# Side-chain changes in a minibinder for an RHS repeat-associated core domain protein

The target is an RHS repeat-associated core domain-containing protein from Pseudomonadota, or possibly one domain of it: DPIGLRGGLNLYQYAPNPVNWIDPLGLKCGQPEWTNHGYKHFPPKNKSWKDIIKSTKSGPAKYSPDIDIKTLEYDVFNTGTPVTNGKPWKVKDMGKVIGASEGKESQWVRVELSGGTIHGHPISIDEFRRLTTS

The starting design is a minibinder of 63 residues: SPLEEQFRRIKSPRLQILFIRTQILANIAVALMKEFKKDKRIQKELERIWVDLSRIAPFLVKQ

A model of the two together, with the target as the first chain:
């Protein structure tokens, strides 16, 4: 695209880099802050996975102990699917169990953008379907 | 990267440019959200803008 990008365009119009050319620091300057949300969705250290799953039936969803939560939530924010209900949220099917929600293992995550900050948690398959149905 | 993969799927260079510019605009909206954290009215409008911008990428990938 040599002509459309070079004719005196401003920086944003002239920077025709593919996604792998975009400076990650430039994108990170526009990245939200992350919060652990008061550790609400962190797994307790002294409970078995079975007991953690069970606790999500009446309590908050929990990530599994082997998950790097911050990294995962940025991944969902950056590459997940926008929800269909108008909320500033992203959801993603992670393709493997990453936590528990509503008393069951979960492979789905919701990340919420609010005030330039993100946080999230595992969601049920039913919630994922509701958030991705138009 | 997943963003690189989405970009590569877009069929025309013109739409690829739109994808990049849309992502830049979404990032600017987030930066403004951080700058104006205490103004809930501005936050609501910036969130609405971000939502609309975020829907462009799935549309472009489908083309």
């Amino acid at each position: 695209d040599p002509i459309g990008l070079r004719g005196g365009l401003n920086l944003y119009q002239y920077a025709p880099n593919p996604v792998n050319w975009i400076d990650p620091l430039g994108l990170k300057c526009g990245q939200p802050e992350w919060t652990n949300h008061g550790y609400k969705h962190f797994p307790p250290k002294n409970k078995s996975w079975k007991d953690i799953i069970k606790s999500t039936k009446s309590g908050p969803a929990k990530y599994s102990p082997d998950i790097d939560i911050k990294t995962l939530e940025y991944d969902v924010f950056n590459t997940g699917t926008p929800v269909t209900n108008g909320k500033p949220w992203k959801v993603k099917d992670m393709g493997k169990v990453i936590g528990a929600s509503e008393g069951k293992e979960s492979q789905w995550v919701r990340v919420e953008l609010s005030g330039g900050t993100i946080h999230g948690h595992p969601i049920s398959i039913d919630e994922f379907r509701r958030l991705t149905t138009s | 990267s997943p963003l690189e993969e989405q970009f590569r799927r877009i069929k025309s260079p013109r739409l690829q440019i739109l994808f990049i510019r849309t992502q830049i605009l979404a990032n600017i909206a987030v930066a403004l959200m951080k700058e104006f954290k205490k103004d809930k009215r501005i936050q609501k409008e910036l969130e609405r803008i971000w939502v609309d911008l975020s829907r462009i990428a799935p549309f472009l990938v489908k083309q």

In the starting complex, binder helix 1 meets target Val19 and Thr79. Helix 2 runs past target Pro18 and Ile22 to the stretch from Gly30 to Pro32, and just beyond it binder Lys37 forms a salt bridge with target Glu33. Helix 3 sets Trp50 among target Phe77, Pro88, Lys90 and Leu113, then continues along the loop that holds target Pro82.

Nothing here has been assayed: the structures and all effects on binding are a model's predictions. Each variant is made from the working design, the best so far, and compared with it. Changes are carried forward only when predicted binding improves.

## 1. E47Y

Replacing Glu47 in binder helix 3 with tyrosine is predicted to weaken binding. The glutamate rests against target Pro88. Tyrosine keeps that contact, reaches target Ser114 and hydrogen-bonds to the backbone of Gly115, but binder Met33 loses its contact with target Gly116. The larger ring may disturb the fit around this turn of the target by more than its new contacts repay.

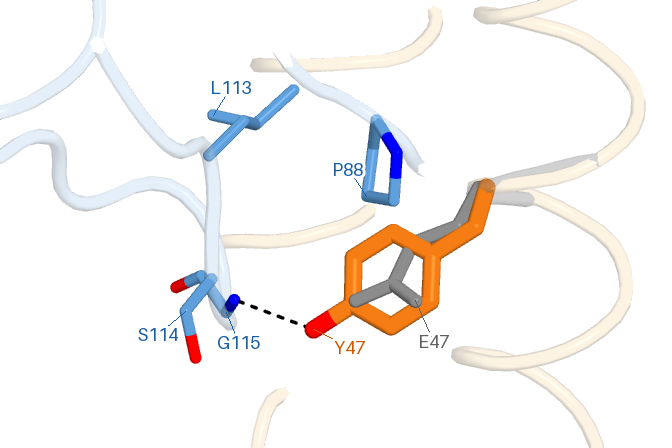
E47Y beside target Pro88, Ser114 and Gly115, with the old side chain in gray, the new one in orange and target residues in blue. Throughout, dashed lines are the polar contacts of just the one model drawn; the text follows the consensus of the predictions, so the two can differ.

## 2. I20L

With leucine for Ile20 in binder helix 2, predicted binding is unchanged. Both isomers lie against target Pro18 and Ile22, so this hydrophobic patch seems indifferent to where the side chain branches.

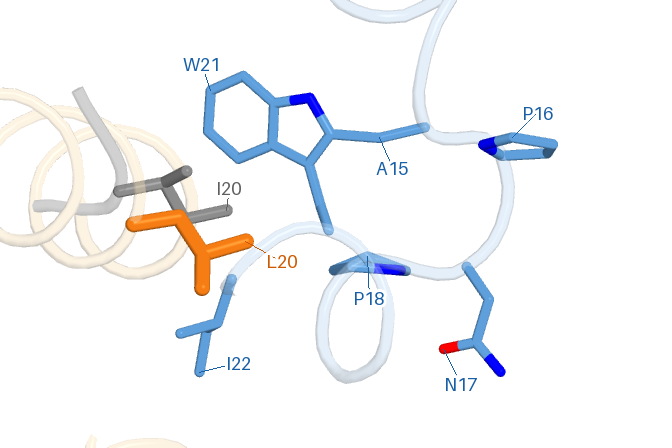
I20L with target Pro18, Trp21 and Ile22.

## 3. I17R

Arginine in place of Ile17, also in helix 2, leaves predicted binding about the same. The isoleucine has no steady partner, and the arginine only grazes target Tyr14. The binder shifts on the target and its Ile20 parts from target Pro18, at no evident net cost.

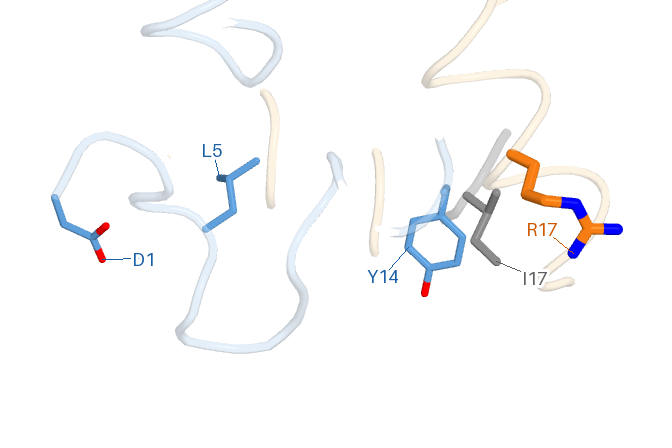
I17R with target Asp1, Leu5 and Tyr14.

## 4. Q43K/R55Y

Lysine for Gln43 and tyrosine for Arg55, both in binder helix 3, together leave predicted binding unchanged. Gln43 only brushes target Gly115 and Gly116, whereas lysine settles against Gly115. Tyrosine turns the faint contact of Arg55 with target Pro82 into a firm one and hydrogen-bonds to the backbone of target Val83.

Elsewhere, binder Met33 gains target Gly115 and binder Ile20 loses target Pro18. The contacts do not explain why a fuller interface brings no benefit.

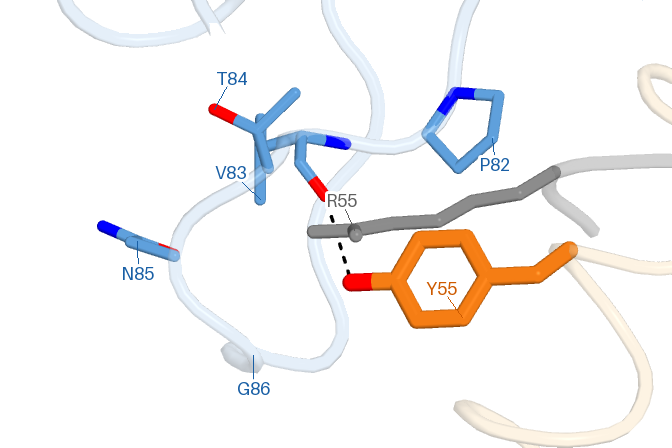
R55Y beside the target loop from Pro82 to Gly86.

## 5. E4M

Changing Glu4 in binder helix 1 to methionine has no clear effect on predicted binding. The glutamate leans on target Val19, while methionine, though more hydrophobic, finds no lasting contact. Binder Ile24 picks up target Ile22, which may offset the loss.

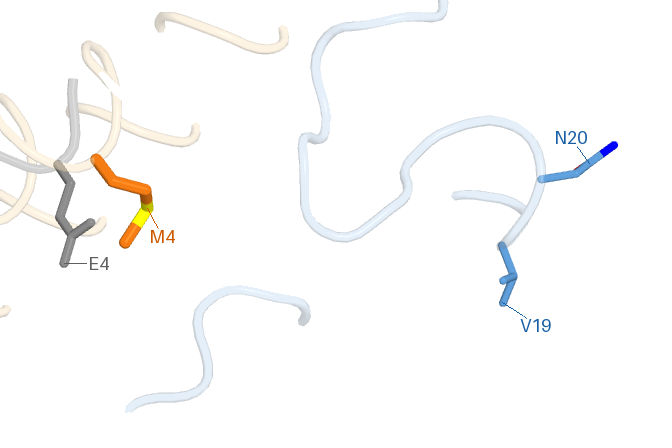
E4M near target Val19 and Asn20.

## 6. F7K/R8D

Predicted binding holds steady when Phe7 becomes lysine and Arg8 becomes aspartate in helix 1. Lysine does not keep the phenyl ring's contact with target Val19, and neither residue at position 8 engages the target. Binder Ile20 also leaves target Pro18. Tolerance of these losses suggests that the Pro18 and Val19 patch contributes little to this design.

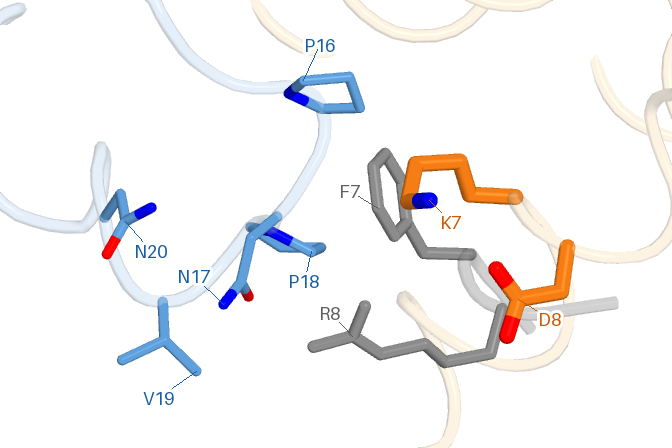
F7K/R8D with the target segment from Pro16 to Asn20.

## 7. I17D

Aspartate at binder position 17 is predicted neither to strengthen nor to weaken binding. Where isoleucine has no stable contact, it lightly touches target Leu5 and Tyr12, and binder Ile24 gains target Leu11. The position accepts either charge, as might be expected at the rim of an interface.

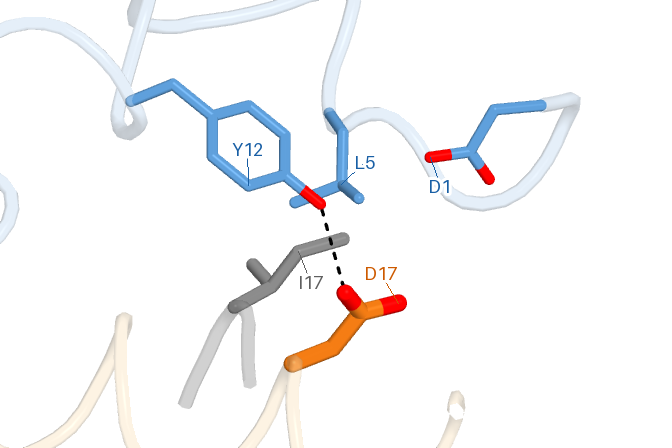
I17D with target Asp1, Leu5 and Tyr12.

## 8. I17R/R55H

Arginine for Ile17 in helix 2, combined with histidine for Arg55 in helix 3, is predicted to strengthen binding, and both changes enter the working design. Position 17 has no steady partner before or after, and binder Ile20 again loses target Pro18. His55 lies against target Pro82, which Arg55 only skimmed, and hydrogen-bonds to the backbone of target Val83.

Since I17R alone made no difference, histidine is the likelier source of the gain, although it is not tested by itself. Its compact ring can offer a flat face to a proline and a polar edge to a backbone. Tyrosine made the same contacts in variant 4 without benefit, however, so finer geometry or the accompanying change may also matter.

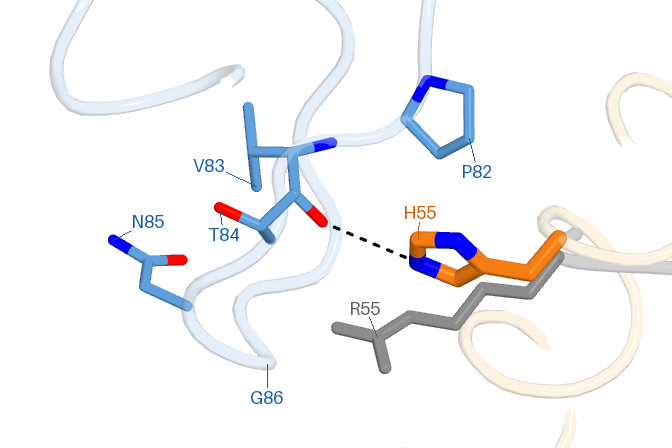
R55H beside target Pro82, Val83 and the loop that follows them.

## 9. H55I

Predicted binding is reduced when binder His55 becomes isoleucine, so the histidine stays. Isoleucine still meets target Pro82, but its hydrocarbon side chain cannot hydrogen-bond to the Val83 backbone, and the binder moves on the target. Nonpolar contact alone appears insufficient here, and the hydrogen bond may help hold helix 3 in register.

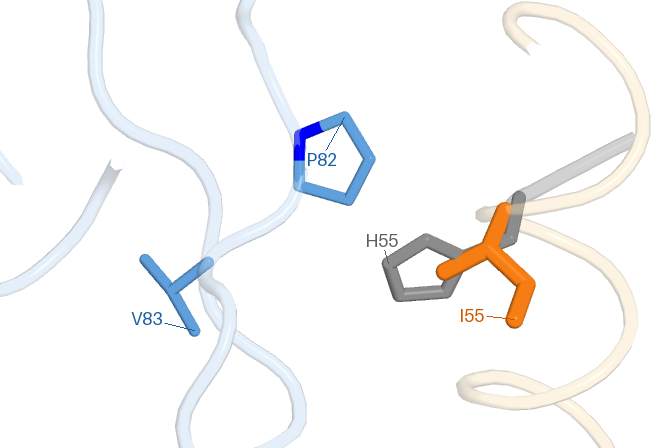
H55I with target Pro82 and Val83.

## 10. A31K/M33L

Lysine for Ala31 and leucine for Met33, both in binder helix 2, leave predicted binding where it was. The alanine's marginal contact with target Cys29 disappears. Leucine keeps the methionine's contact with target Leu113 but not with Gly116, while binder Lys37 comes to rest on target Gly115. A shorter hydrophobic side chain seems adequate beside Leu113, at least in this pairing.

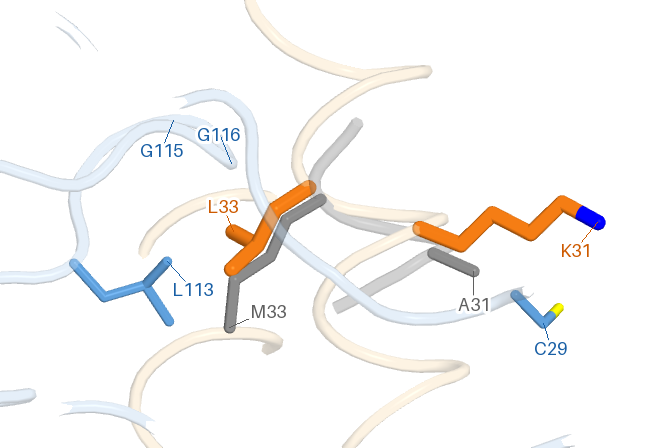
A31K/M33L with target Cys29, Leu113, Gly115 and Gly116.

## 11. I20V

Shortening binder Ile20 to valine makes no appreciable difference to predicted binding. In the current working design neither residue holds a contact with the target, so the missing carbon probably has little to contribute.

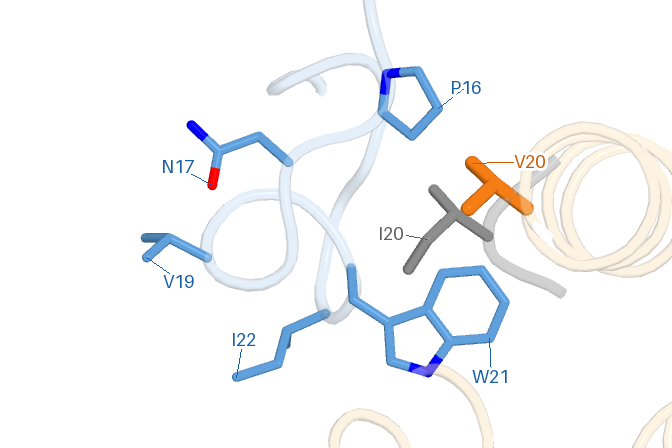
I20V with target Val19, Trp21 and Ile22.

## 12. R21L

With leucine replacing Arg21 in helix 2, predicted binding is unchanged. Neither side chain engages the target, yet the binder repositions. Its Glu4 hydrogen-bonds to target Asn17, its Phe7 meets target Tyr12 and its Gln23 meets target Ile22. This part of the target may accommodate several arrangements about equally well.

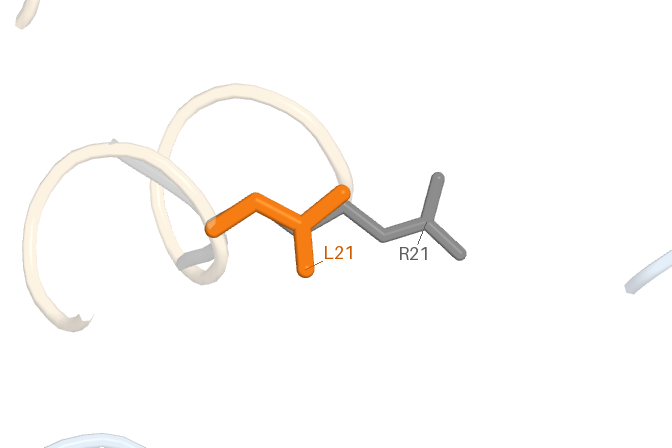
R21L, with the old binder superposed on the new placement and no target residue near enough to draw.

## 13. I24L

Exchanging Ile24 in binder helix 2 for leucine is neutral for predicted binding. Isoleucine sits against target Tyr14, whereas leucine contacts target Leu11 and Trp21. One hydrophobic contact surface is apparently traded for another of similar worth.

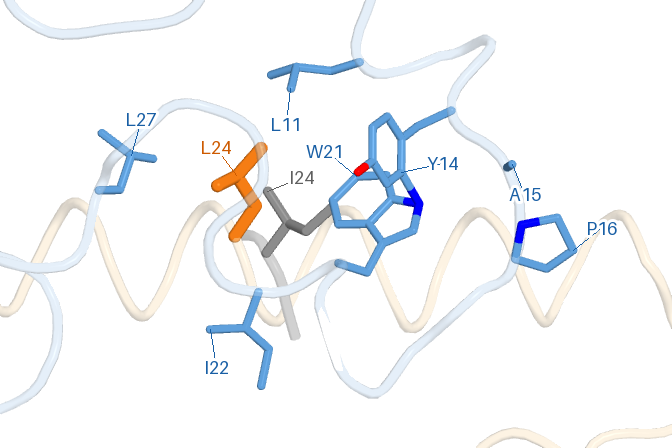
I24L among target Leu11, Tyr14 and Trp21.

## 14. E4D/N27D

Aspartates in place of Glu4 in helix 1 and Asn27 in helix 2 leave predicted binding much the same. The shorter acid at position 4 loses target Val19, Asp27 keeps only a trace of the asparagine's contact with target Gly30, and the binder shifts. Neither original contact looks essential.

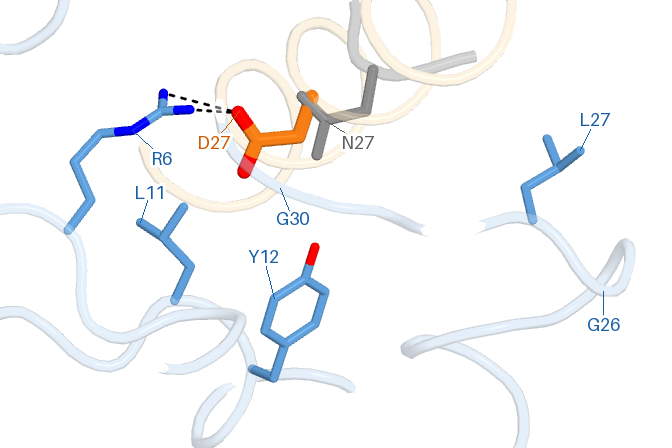
N27D with target Gly26, Leu27 and Gly30.

## 15. P58D

Replacing Pro58 in binder helix 3 with aspartate is predicted to strengthen binding, and the change joins the working design. Both residues contact target Pro82, so the new interactions lie elsewhere. Binder Ser54 now also meets Pro82, and Gln6 of helix 1 lies against target Thr79 and hydrogen-bonds to its backbone.

Proline restricts the main chain and lacks the amide hydrogen used in helical hydrogen bonds. Removing it may let helices 1 and 3 settle more closely around this part of the target. The aspartate forms no salt bridge with the target, so its charge may not be what matters.

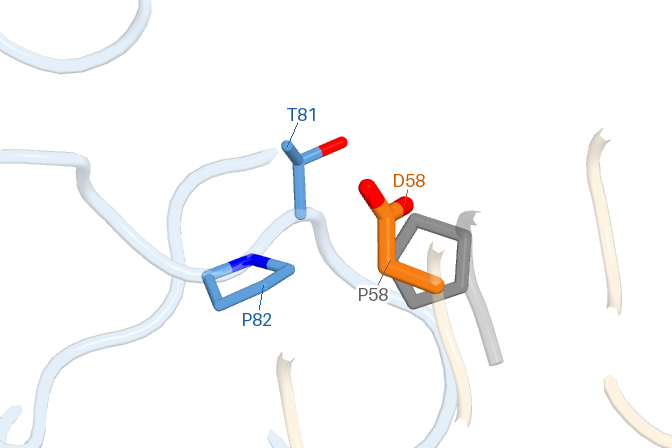
P58D beside target Thr81 and Pro82, with the old binder superposed on the new placement.

## 16. E4L

Leucine at binder position 4 leaves predicted binding unchanged. In the working design Glu4 now only grazes target Ile22. Leucine makes a hydrophobic contact with target Val19, and binder Asn27 gains a hydrogen bond to the backbone of target Gly26. Gaining Val19 seems to matter as little as losing it did earlier.

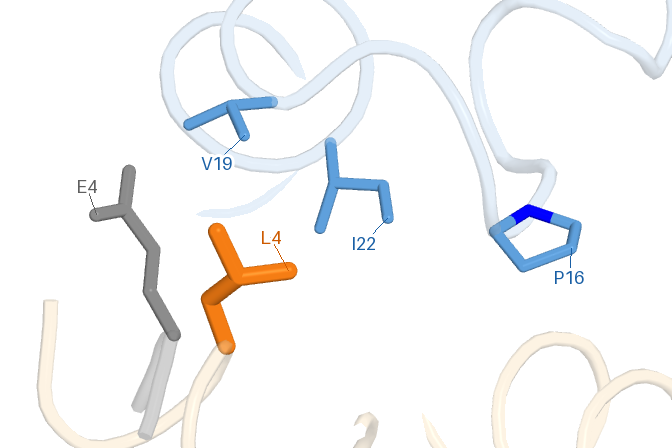
E4L with target Pro16, Val19 and Ile22.

## 17. E4L/I20V

Pairing leucine for Glu4 with valine for Ile20 gives about the same predicted binding as the working design. Binder Leu4 again reaches target Val19. Ile20 by now lies against target Leu11 and Trp21, and valine keeps Trp21 while exchanging Leu11 for Ile22. The patch seems broad enough to suit either side chain.

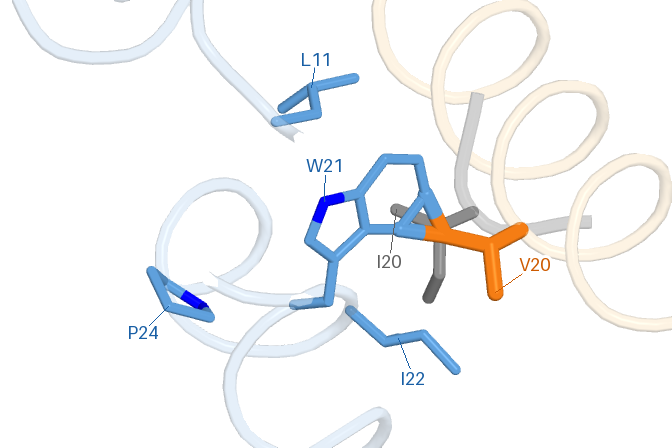
I20V with target Leu11, Trp21 and Ile22.

## 18. I20V/Q43N

Predicted binding is unchanged with valine for Ile20 in helix 2 and asparagine for Gln43 in helix 3. Here valine gives up target Leu11 and Trp21 and only brushes Tyr12. Asparagine, like glutamine, stays at the fringe of target Gly115 and Gly116. New hydrogen bonds, from binder Lys37 to target Thr117 and from binder Glu47 to the backbone of target Gly115, may compensate for the lost hydrophobic contact.

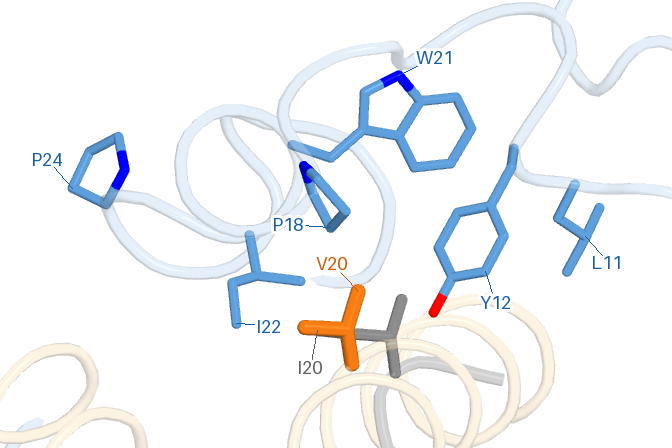
I20V with target Leu11, Tyr12 and Trp21.

## The resulting design

The best design overall carries I17R/R55H/P58D: SPLEEQFRRIKSPRLQRLFIRTQILANIAVALMKEFKKDKRIQKELERIWVDLSHIADFLVKQ

Its predicted binding is greatly improved over the start, and its interface is modelled with confidence.

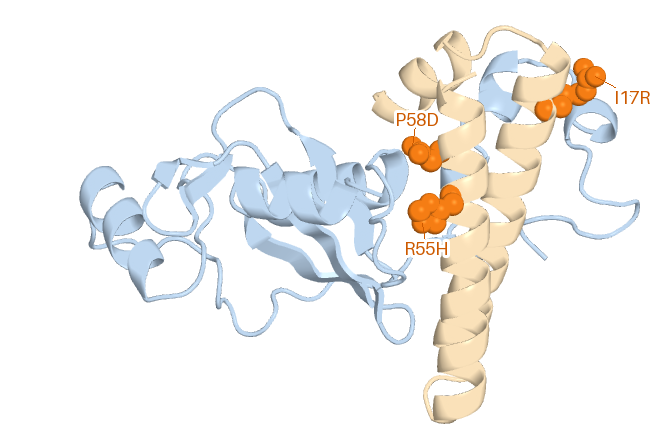
The whole final complex, with the target in pale blue, the binder in pale orange and the side chains changed by I17R/R55H/P58D as orange spheres.

## What this target wants from a binder

The predictions favor a close fit to the target from Thr79 to Val83. At binder position 55 they favor histidine, which lies against target Pro82 and hydrogen-bonds to the Val83 backbone. Isoleucine does worse, and tyrosine shows no gain in the one pairing tried. At position 58 they favor aspartate over proline, possibly because it lets binder Gln6 and Ser54 engage.

The modelled interface also rests on the large aromatic Trp50, the hydrophobic Val30, Met33 and Val51, and the binder's Lys34 and Lys37, which meet the target's Gln31 backbone and Glu33 respectively. Of these only Met33 is varied, so their importance is inferred from the structure. At nearby position 47, glutamate is favored over the bulkier tyrosine.

Binder Phe7, Arg17, Ile20 and Ile24 cover the hydrophobic surface of target Leu11, Trp21 and Ile22, but that side of the binder tolerates varied side chains, and no variant confined to it improves predicted binding. The predictions argue against a purely aliphatic residue at 55, proline at 58, a large ring at 47, and judging a change by its added contacts alone.